Changing a minibinder against a dihydrofolate reductase family protein

The target, a dihydrofolate reductase family protein: MGRLIVSTTVSLDGYVNDAGGSLDWAAPDEQMHAFINARLSGIGTFLFGRRLYETMRVWDEVDVSDSPAMAEFAELWAAADKIVYSSSLDSVDTARTTLERTFDADAVRAFVEASDRDVEVGGPTLAATAFGAGIVDELSVYVAPVVLGGGTRLLPDGVRFDLELVDEHRFADGTVYLSYRVR

The starting binder, 68 residues long: GKLDLDNGPAAGLLMAWKNLLRDFVKRPIKKNPKGSKKWKHNKRMLKIYKKHIAEWERLAGEEIARQQ

The predicted pose of the binder on its target:
């Protein structure tokens, strides 16, 4: 039985990008990318909104021969199923990809429970709905050593849930990986 | 509330690889003989990727401004 996972880099104060839309403050090195890949190796399905999908699909075609961590991620990406949630796309034309018109929390929960491998939610929009519906099993964050003071929040307002710490790791640049089971 | 599946920010997972991918796509272009099939393919992919990143960053900035 798979788990529904939310995982991302985040600022100490809870943002996934800064007020200007920049991601330059969250630039993992090659060793951190390898660590991230090890945590993603059990993901069988990624769930995306339209814009994240359209950006991530480039991984089907990039030449990654000079980076072991990028080559490993490209393999994980190619092997995974993708579900794109969009009301505006006419179709999807990438391998292992399905298009859904609505993000139905009960349907997602049932899909995850029937899955042999884990399912990861991409992006804060789907994550907020999943947290609000109480269907998230794991929250795993790479907390960068920065306070942004604004931007796009990872976690929704108005929802309280308790967490059990199940894993942690300190990186040399001051980033801290934290993995929580959602109670 | 209504979930915006089409215009929400492409953040989170993309954040781990966006800058590395940008730099890495450029590197294969420079390493391959100019004009070769692989060079032309990688140059085209870089243009496509830059377009998507620029659009995503513009929309993220508009969303953040609207929240303030």
């Amino acid at each position: 039985m798979g788990r529904l996972i939310v995982s991302t880099t985040v600022s100490l104060d809870g943002y996934v990008n800064d007020a200007g839309g920049s991601l330059d403050w969250a630039a993992p090195d090659e060793q951190m990318h390898a660590f991230i890949n090890a945590r993603l190796s059990g993901i069988g399905t990624f769930l995306f909104g339209r814009r994240l999908y359209e950006t991530m699909r480039v991984w089907d075609e990039v030449d990654v021969s000079d980076s072991p961590a990028m080559a490993e991620f490209a393999e994980l990406w190619a092997a995974a199923d993708k579900i794109v949630y969009s009301s505006s796309l006419d179709s999807v034309d990438t391998a292992r990809t399905t298009l859904e018109r609505t993000f139905d929390a009960d349907a997602v929960r049932a899909f995850v429970e029937a899955s042999d491998r884990d399912v990861e939610v991409g992006g804060p929009t789907l994550a907020a709905t999943a947290f609000g519906a109480g269907i998230v099993d794991e929250l795993s964050v790479y907390v960068a050593p920065v306070v942004l003071g604004g931007g796009t929040r990872l976690l929704p307002d108005g929802v309280r849930f308790d967490l059990e710490l199940v894993d942690e790791h300190r990186f040399a640049d001051g980033t801290v990986y934290l993995s929580y089971r959602v109670r | 509330g209504k979930l915006d599946l089409d215009n929400g920010p492409a953040a989170g997972l993309l954040m781990a690889w966006k800058n590395l991918l940008r730099d890495f796509v450029k590197r294969p272009i420079k390493k391959n003989p100019k004009g070769s099939k692989k060079w032309k393919h990688n140059k085209r992919m870089l243009k496509i990727y830059k377009k998507h990143i620029a659009e995503w960053e513009r929309l993220a900035g508009e969303e953040i401004a609207r929240q303030q």

The site on the target combines a hydrophobic cleft, lined by Met56, Trp59 and Phe73, with polar edges that include Arg51, Asp66 and Ser86 to Ser88. The binder meets it with a loop and two helices. All structures and shifts in binding here are computed, and none has been checked by experiment.

Step 1. Binder Asn19 hydrogen-bonds to target Asp24, and binder Pro28 grazes target Asp63. Is the p.Asn19Tyr + p.Pro28Gln variant predicted to bind less or more avidly than the start?

Result: More avidly, in the model, and it becomes the running best. Tyr19 lies against target Leu23 and Asp24, hydrogen-bonding to the Leu23 backbone, while Gln28 hydrogen-bonds to target Asp66. Either change could account for the gain.

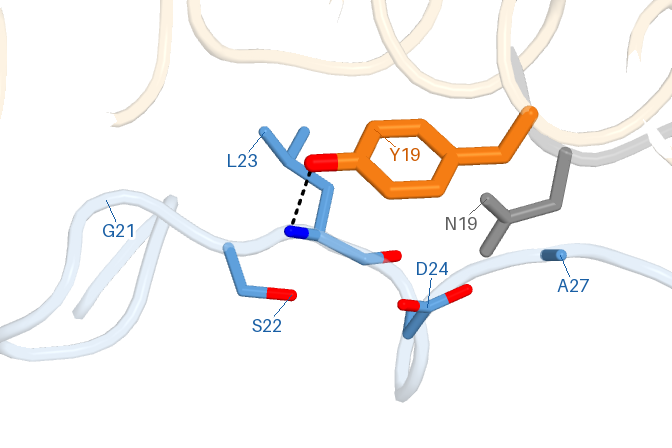
Binder p.Asn19Tyr, old side chain gray and new orange, with target Leu23 and Asp24 in blue. These views use one predicted model apiece and draw its polar contacts as dashes; the description keeps to bonds found in a majority of the models.

Step 2. Binder Asp6 hydrogen-bonds to target Ser86, Ser87 and Ser88, and binder Leu21 touches target Trp59 and Val62. Is p.Asp6Gln + p.Leu21Ile likely to hurt the interaction?

Result: Yes, it is predicted to hurt, and both changes are dropped. Gln6 leaves the serines for target Thr125, and Ile21 loses Val62. A short carboxylate probably suits that cluster of hydrogen-bond donors, though neither change is tested alone.

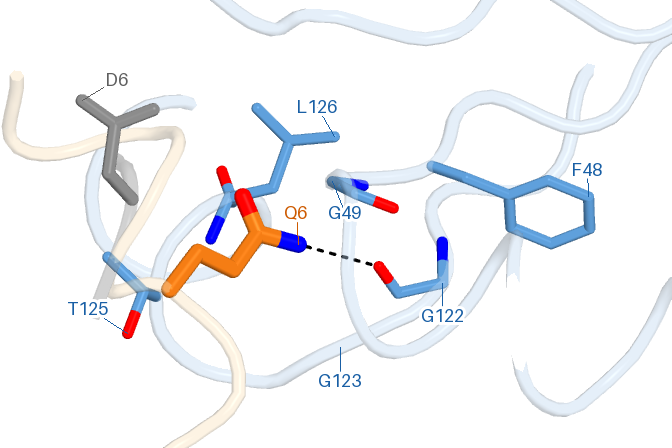
Binder p.Asp6Gln near target Gly123 and Thr125, with the old binder overlaid on the new pose.

Step 3. Binder Lys18, in the first helix, touches target Thr55 and hydrogen-bonds to its backbone. What happens to predicted affinity with p.Lys18Ile?

Result: Predicted affinity rises, and the change is kept. Ile18 still touches Thr55, without the hydrogen bond. A nonpolar side chain is plausibly easier to bury beside the cleft than a charged one.

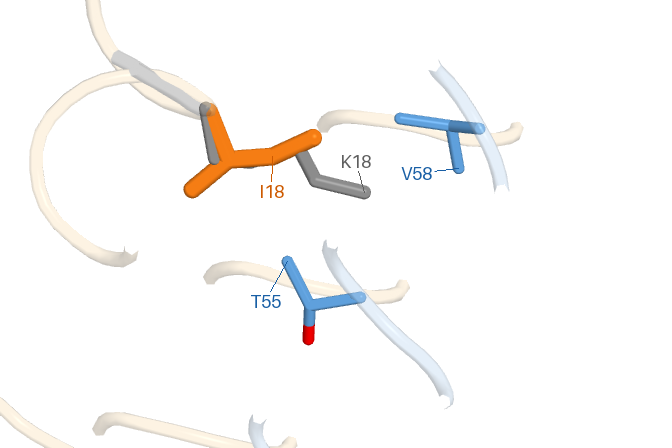
Binder p.Lys18Ile beside target Thr55 and Val58.

Step 4. Binder Leu5 rests on target Tyr85 and Ser86, and binder Glu57 on target Gly21 and Ser22. Does p.Leu5Gly + p.Glu57Ala damage the interface?

Result: Yes, binding is expected to suffer, so the running best stands. Gly5 adds a backbone hydrogen bond to Tyr85 but gives up leucine's packing, and Ala57 retains only Gly21. Lost packing at either position, or a floppier loop, may be responsible.

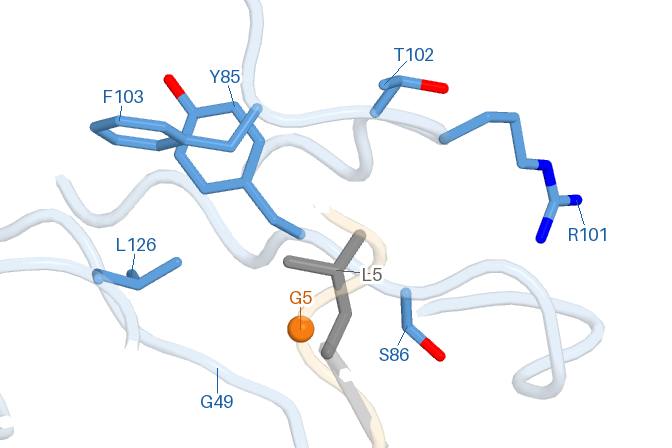
Binder p.Leu5Gly beside target Tyr85 and Ser86.

Step 5. Binder Trp17 sits among target Pro28, His33, Ile36, Leu40, Trp59 and Phe73, while binder Leu20 meets target Pro28, His33 and Met70. Should p.Trp17Met + p.Leu20Gln bind less or more avidly than the running best?

Result: More avidly, by prediction, and both changes carry forward. Met17 keeps His33, Trp59 and Phe73. Gln20 preserves leucine's contacts and adds hydrogen bonds to target His33 and the Pro28 backbone. Satisfying those polar groups may help, as may reduced bulk at position 17.

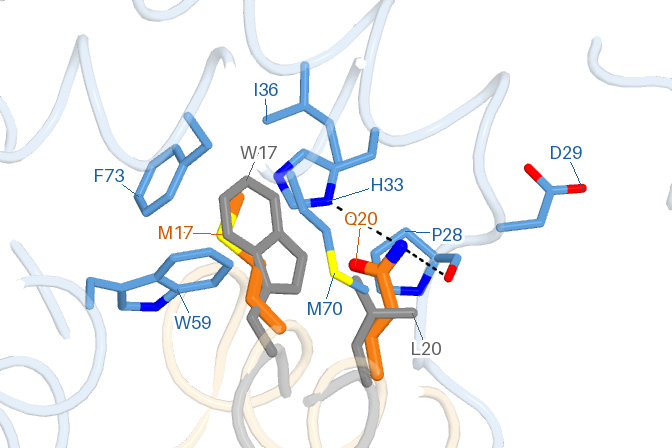
Binder p.Trp17Met + p.Leu20Gln among target Pro28, His33 and Phe73.

Step 6. Binder Leu21 contacts target Trp59, Val62 and Met70, while binder Ala60 skims target Asn17 and Gly21. Is p.Leu21Trp + p.Ala60Ser likely to harm the interaction?

Result: Yes, modelled binding weakens, and neither change is kept. Trp21 trades Val62 for target Phe73, while Ser60 stays peripheral. Both replacements of Leu21 lose Val62, suggesting that leucine's shape fits better, although each comes with a second change.

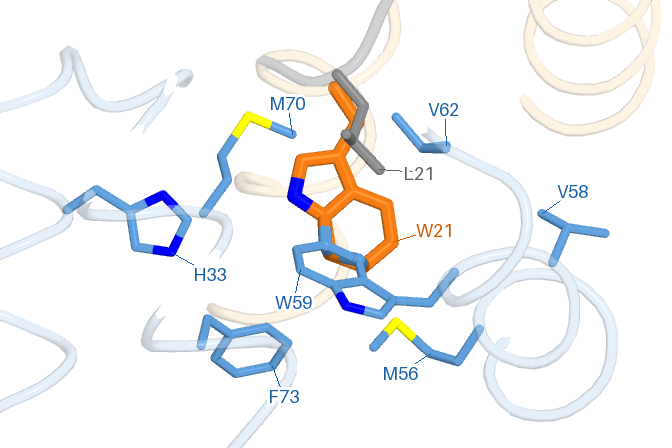
Binder p.Leu21Trp among target Trp59, Val62 and Phe73.

Step 7. In the binder's second helix, Tyr49 leans on target Val58, and Trp56 just reaches target Arg51. How does predicted affinity respond to p.Tyr49Ile + p.Trp56Asp?

Result: Computed affinity rises, giving a new running best. Ile49 keeps the Val58 contact, and Asp56 forms a salt bridge with Arg51. Charge pairing is a plausible benefit, but so is a compact aliphatic side chain against valine.

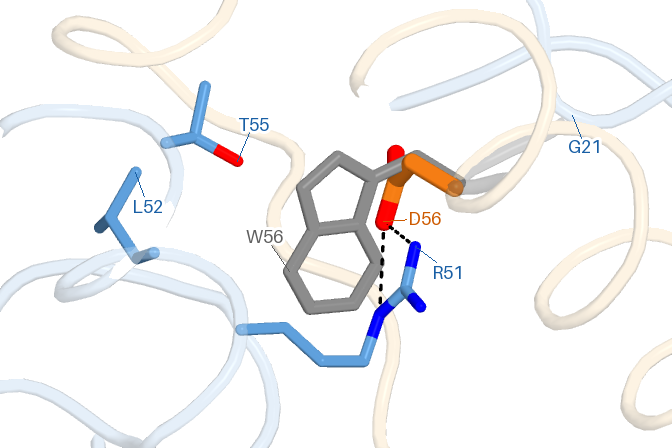
Binder p.Trp56Asp beside target Arg51.

Step 8. In the binder's loop, Ala10 touches target Leu52, and Ala11 touches target Val16, Asn17, Leu23 and Pro124. Does p.Ala10Pro + p.Ala11Ile damage the interface?

Result: No, binding is predicted to hold, and the alanines stay. Pro10 adds target Arg51, while Ile11 meets the same partners as alanine. Extra bulk seems tolerated but unrewarded.

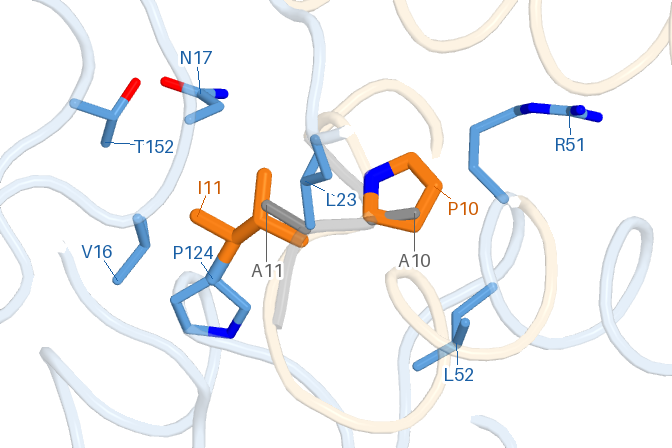
Binder p.Ala10Pro + p.Ala11Ile near target Val16, Arg51 and Leu52.

Step 9. Binder Leu3 lies on target Phe103 and Thr125, and binder Leu13 on target Ser7, Thr8, Ile36, Leu40 and Tyr142. Is p.Leu3Ile + p.Leu13Ile expected to bind less or more avidly?

Result: About equally avidly in the model, so the leucines remain. Ile3 exchanges Thr125 for target Thr129, and Ile13 loses Leu40. Similar hydrophobic character probably suffices. Binder Asp56 also loses its salt bridge, which suggests that pairing is not essential.

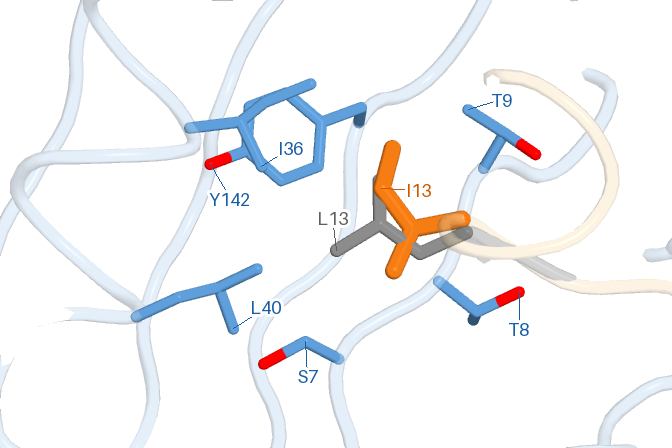
Binder p.Leu13Ile among target Ile36, Leu40 and Tyr142.

Step 10. Binder Gly8 brushes target Arg51 and Thr125, and binder Ile64 covers target Ala19 and Gly151. Is p.Gly8Gln + p.Ile64Ser likely to hurt the interaction?

Result: No, the predicted interaction stays much the same, and the pair is set aside. Gln8 settles against Thr125, and Ser64 adds hydrogen bonds to target Asn17 and Thr152. These may merely replace bonds to water.

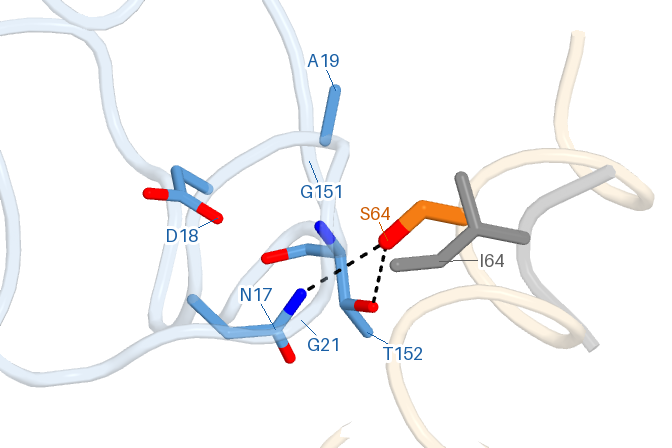
Binder p.Ile64Ser near target Asn17, Ala19 and Thr152.

Step 11. Binder Tyr19 lies along target Ser22, Leu23 and Asp24, hydrogen-bonding to the Leu23 backbone. What does p.Tyr19Ser do to predicted affinity?

Result: Predicted affinity holds roughly steady, and tyrosine stays. Ser19 hardly reaches the target, so the ring's contacts appear dispensable. This hints that binder Gln28 matters more in step 1, though the surrounding sequence now differs.

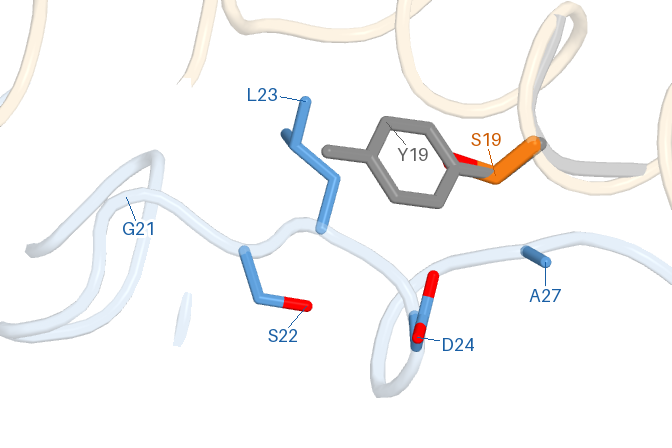
Binder p.Tyr19Ser beside target Ser22, Leu23 and Asp24.

Step 12. Binder Pro9 meets target Pro124, and binder Leu13 occupies the pocket around target Ile36 and Leu40. Does p.Pro9Tyr + p.Leu13Val damage the interface?

Result: No, binding is expected to hold, leaving the running best unchanged. Tyr9 adds target Asn17 and Thr152, while Val13 loses Leu40. Both effects may be small, or they may cancel.

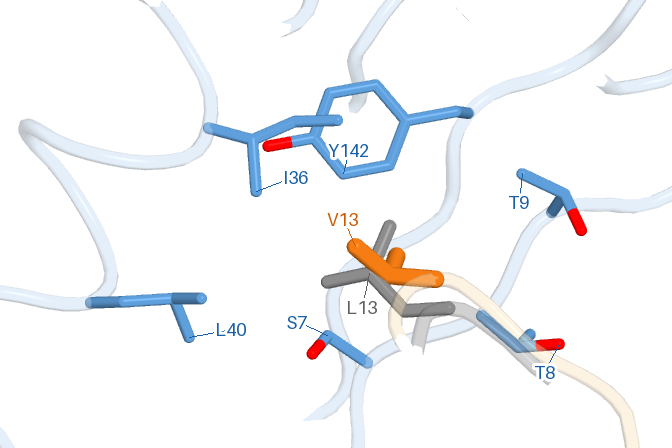
Binder p.Leu13Val among target Thr8, Ile36 and Leu40.

Step 13. Binder Ala11 nestles against target Val16, Asn17, Leu23 and Pro124, and binder Leu13 reaches from target Ser7 to Leu40 and Tyr142. Should p.Ala11Ser + p.Leu13Thr bind less or more avidly?

Result: About equally avidly, as computed, and neither change is adopted. Ser11 hydrogen-bonds to target Asn17 and Thr13 to target Thr9, but both lose packing. Finding polar partners may compensate for that loss.

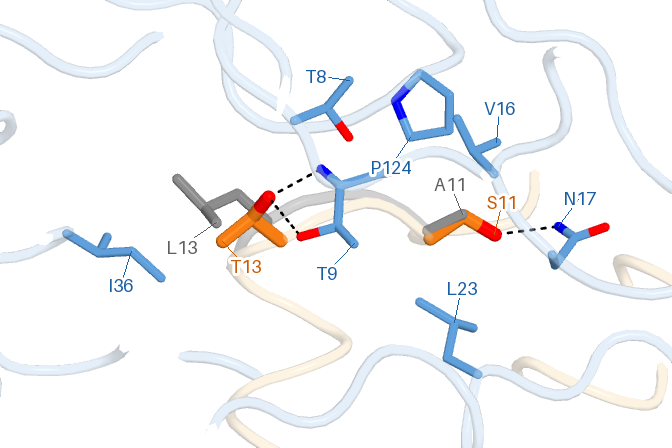
Binder p.Ala11Ser + p.Leu13Thr near target Thr9, Val16 and Asn17.

Step 14. Binder Met17 touches target His33 and Phe73, while binder Gln20 hydrogen-bonds to target His33 and the backbone of Pro28 and Asp29. Is p.Met17Phe + p.Gln20Glu likely to hurt the interaction?

Result: No, modelled binding is about the same, and the running best stands. Phe17 adds target Pro28, Ile36 and Leu40. Glu20 keeps the His33 bond but, lacking an amide donor, loses the backbone bonds. Added packing may offset them.

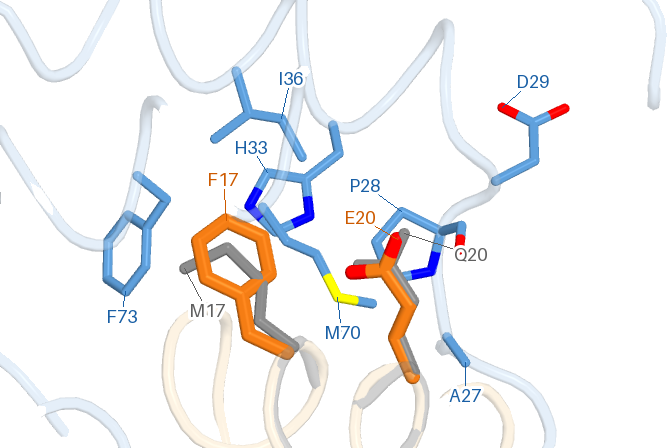
Binder p.Met17Phe + p.Gln20Glu among target Pro28, His33 and Phe73.

Step 15. Binder Met17 rests on target His33 and Phe73, and binder Asp56 pairs with target Arg51. What happens to predicted affinity with p.Met17Leu + p.Asp56Glu?

Result: Computed affinity holds about steady, and the pair is not kept. Leu17 retains both partners and adds target Pro28, while Glu56 preserves the salt bridge. Conserved chemistry likely explains the tie.

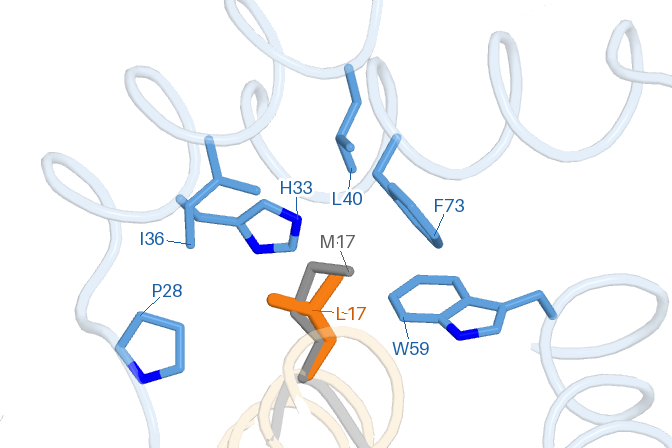
Binder p.Met17Leu near target Pro28, His33 and Phe73.

The best design overall comes from step 7 and is predicted to bind far better than the start. It carries p.Trp17Met + p.Lys18Ile + p.Asn19Tyr + p.Leu20Gln + p.Pro28Gln + p.Tyr49Ile + p.Trp56Asp.

Its sequence: GKLDLDNGPAAGLLMAMIYQLRDFVKRQIKKNPKGSKKWKHNKRMLKIIKKHIAEDERLAGEEIARQQ

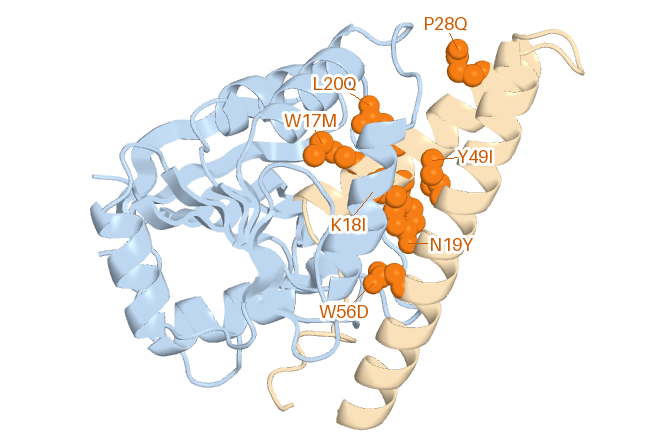
The final complex, target pale blue and binder pale orange, with side chains that differ from the start as orange spheres.

The predictions favor a first helix that turns nonpolar side chains toward the cleft: binder Ile18 against target Thr55, Met56 and Trp59, binder Leu21 against target Trp59 and Val62, and methionine, leucine or phenylalanine at position 17. Only Ile18 is shown to help on its own. Toward the edges they favor polar matches: binder Asp6 at the target's serines, glutamine or glutamate at 20 beside target His33, and binder Gln28 at target Asp66. In the second helix they favor an acid at 56 near target Arg51, together with isoleucine at 49.

Binder positions 3, 8 to 11, 13, 19 and 64 tolerate the alternatives tried. The changes to avoid, each judged as part of a pair, are swapping Asp6 for glutamine, stripping Leu5 to glycine, and giving position 21 a beta-branched or bulky aromatic side chain.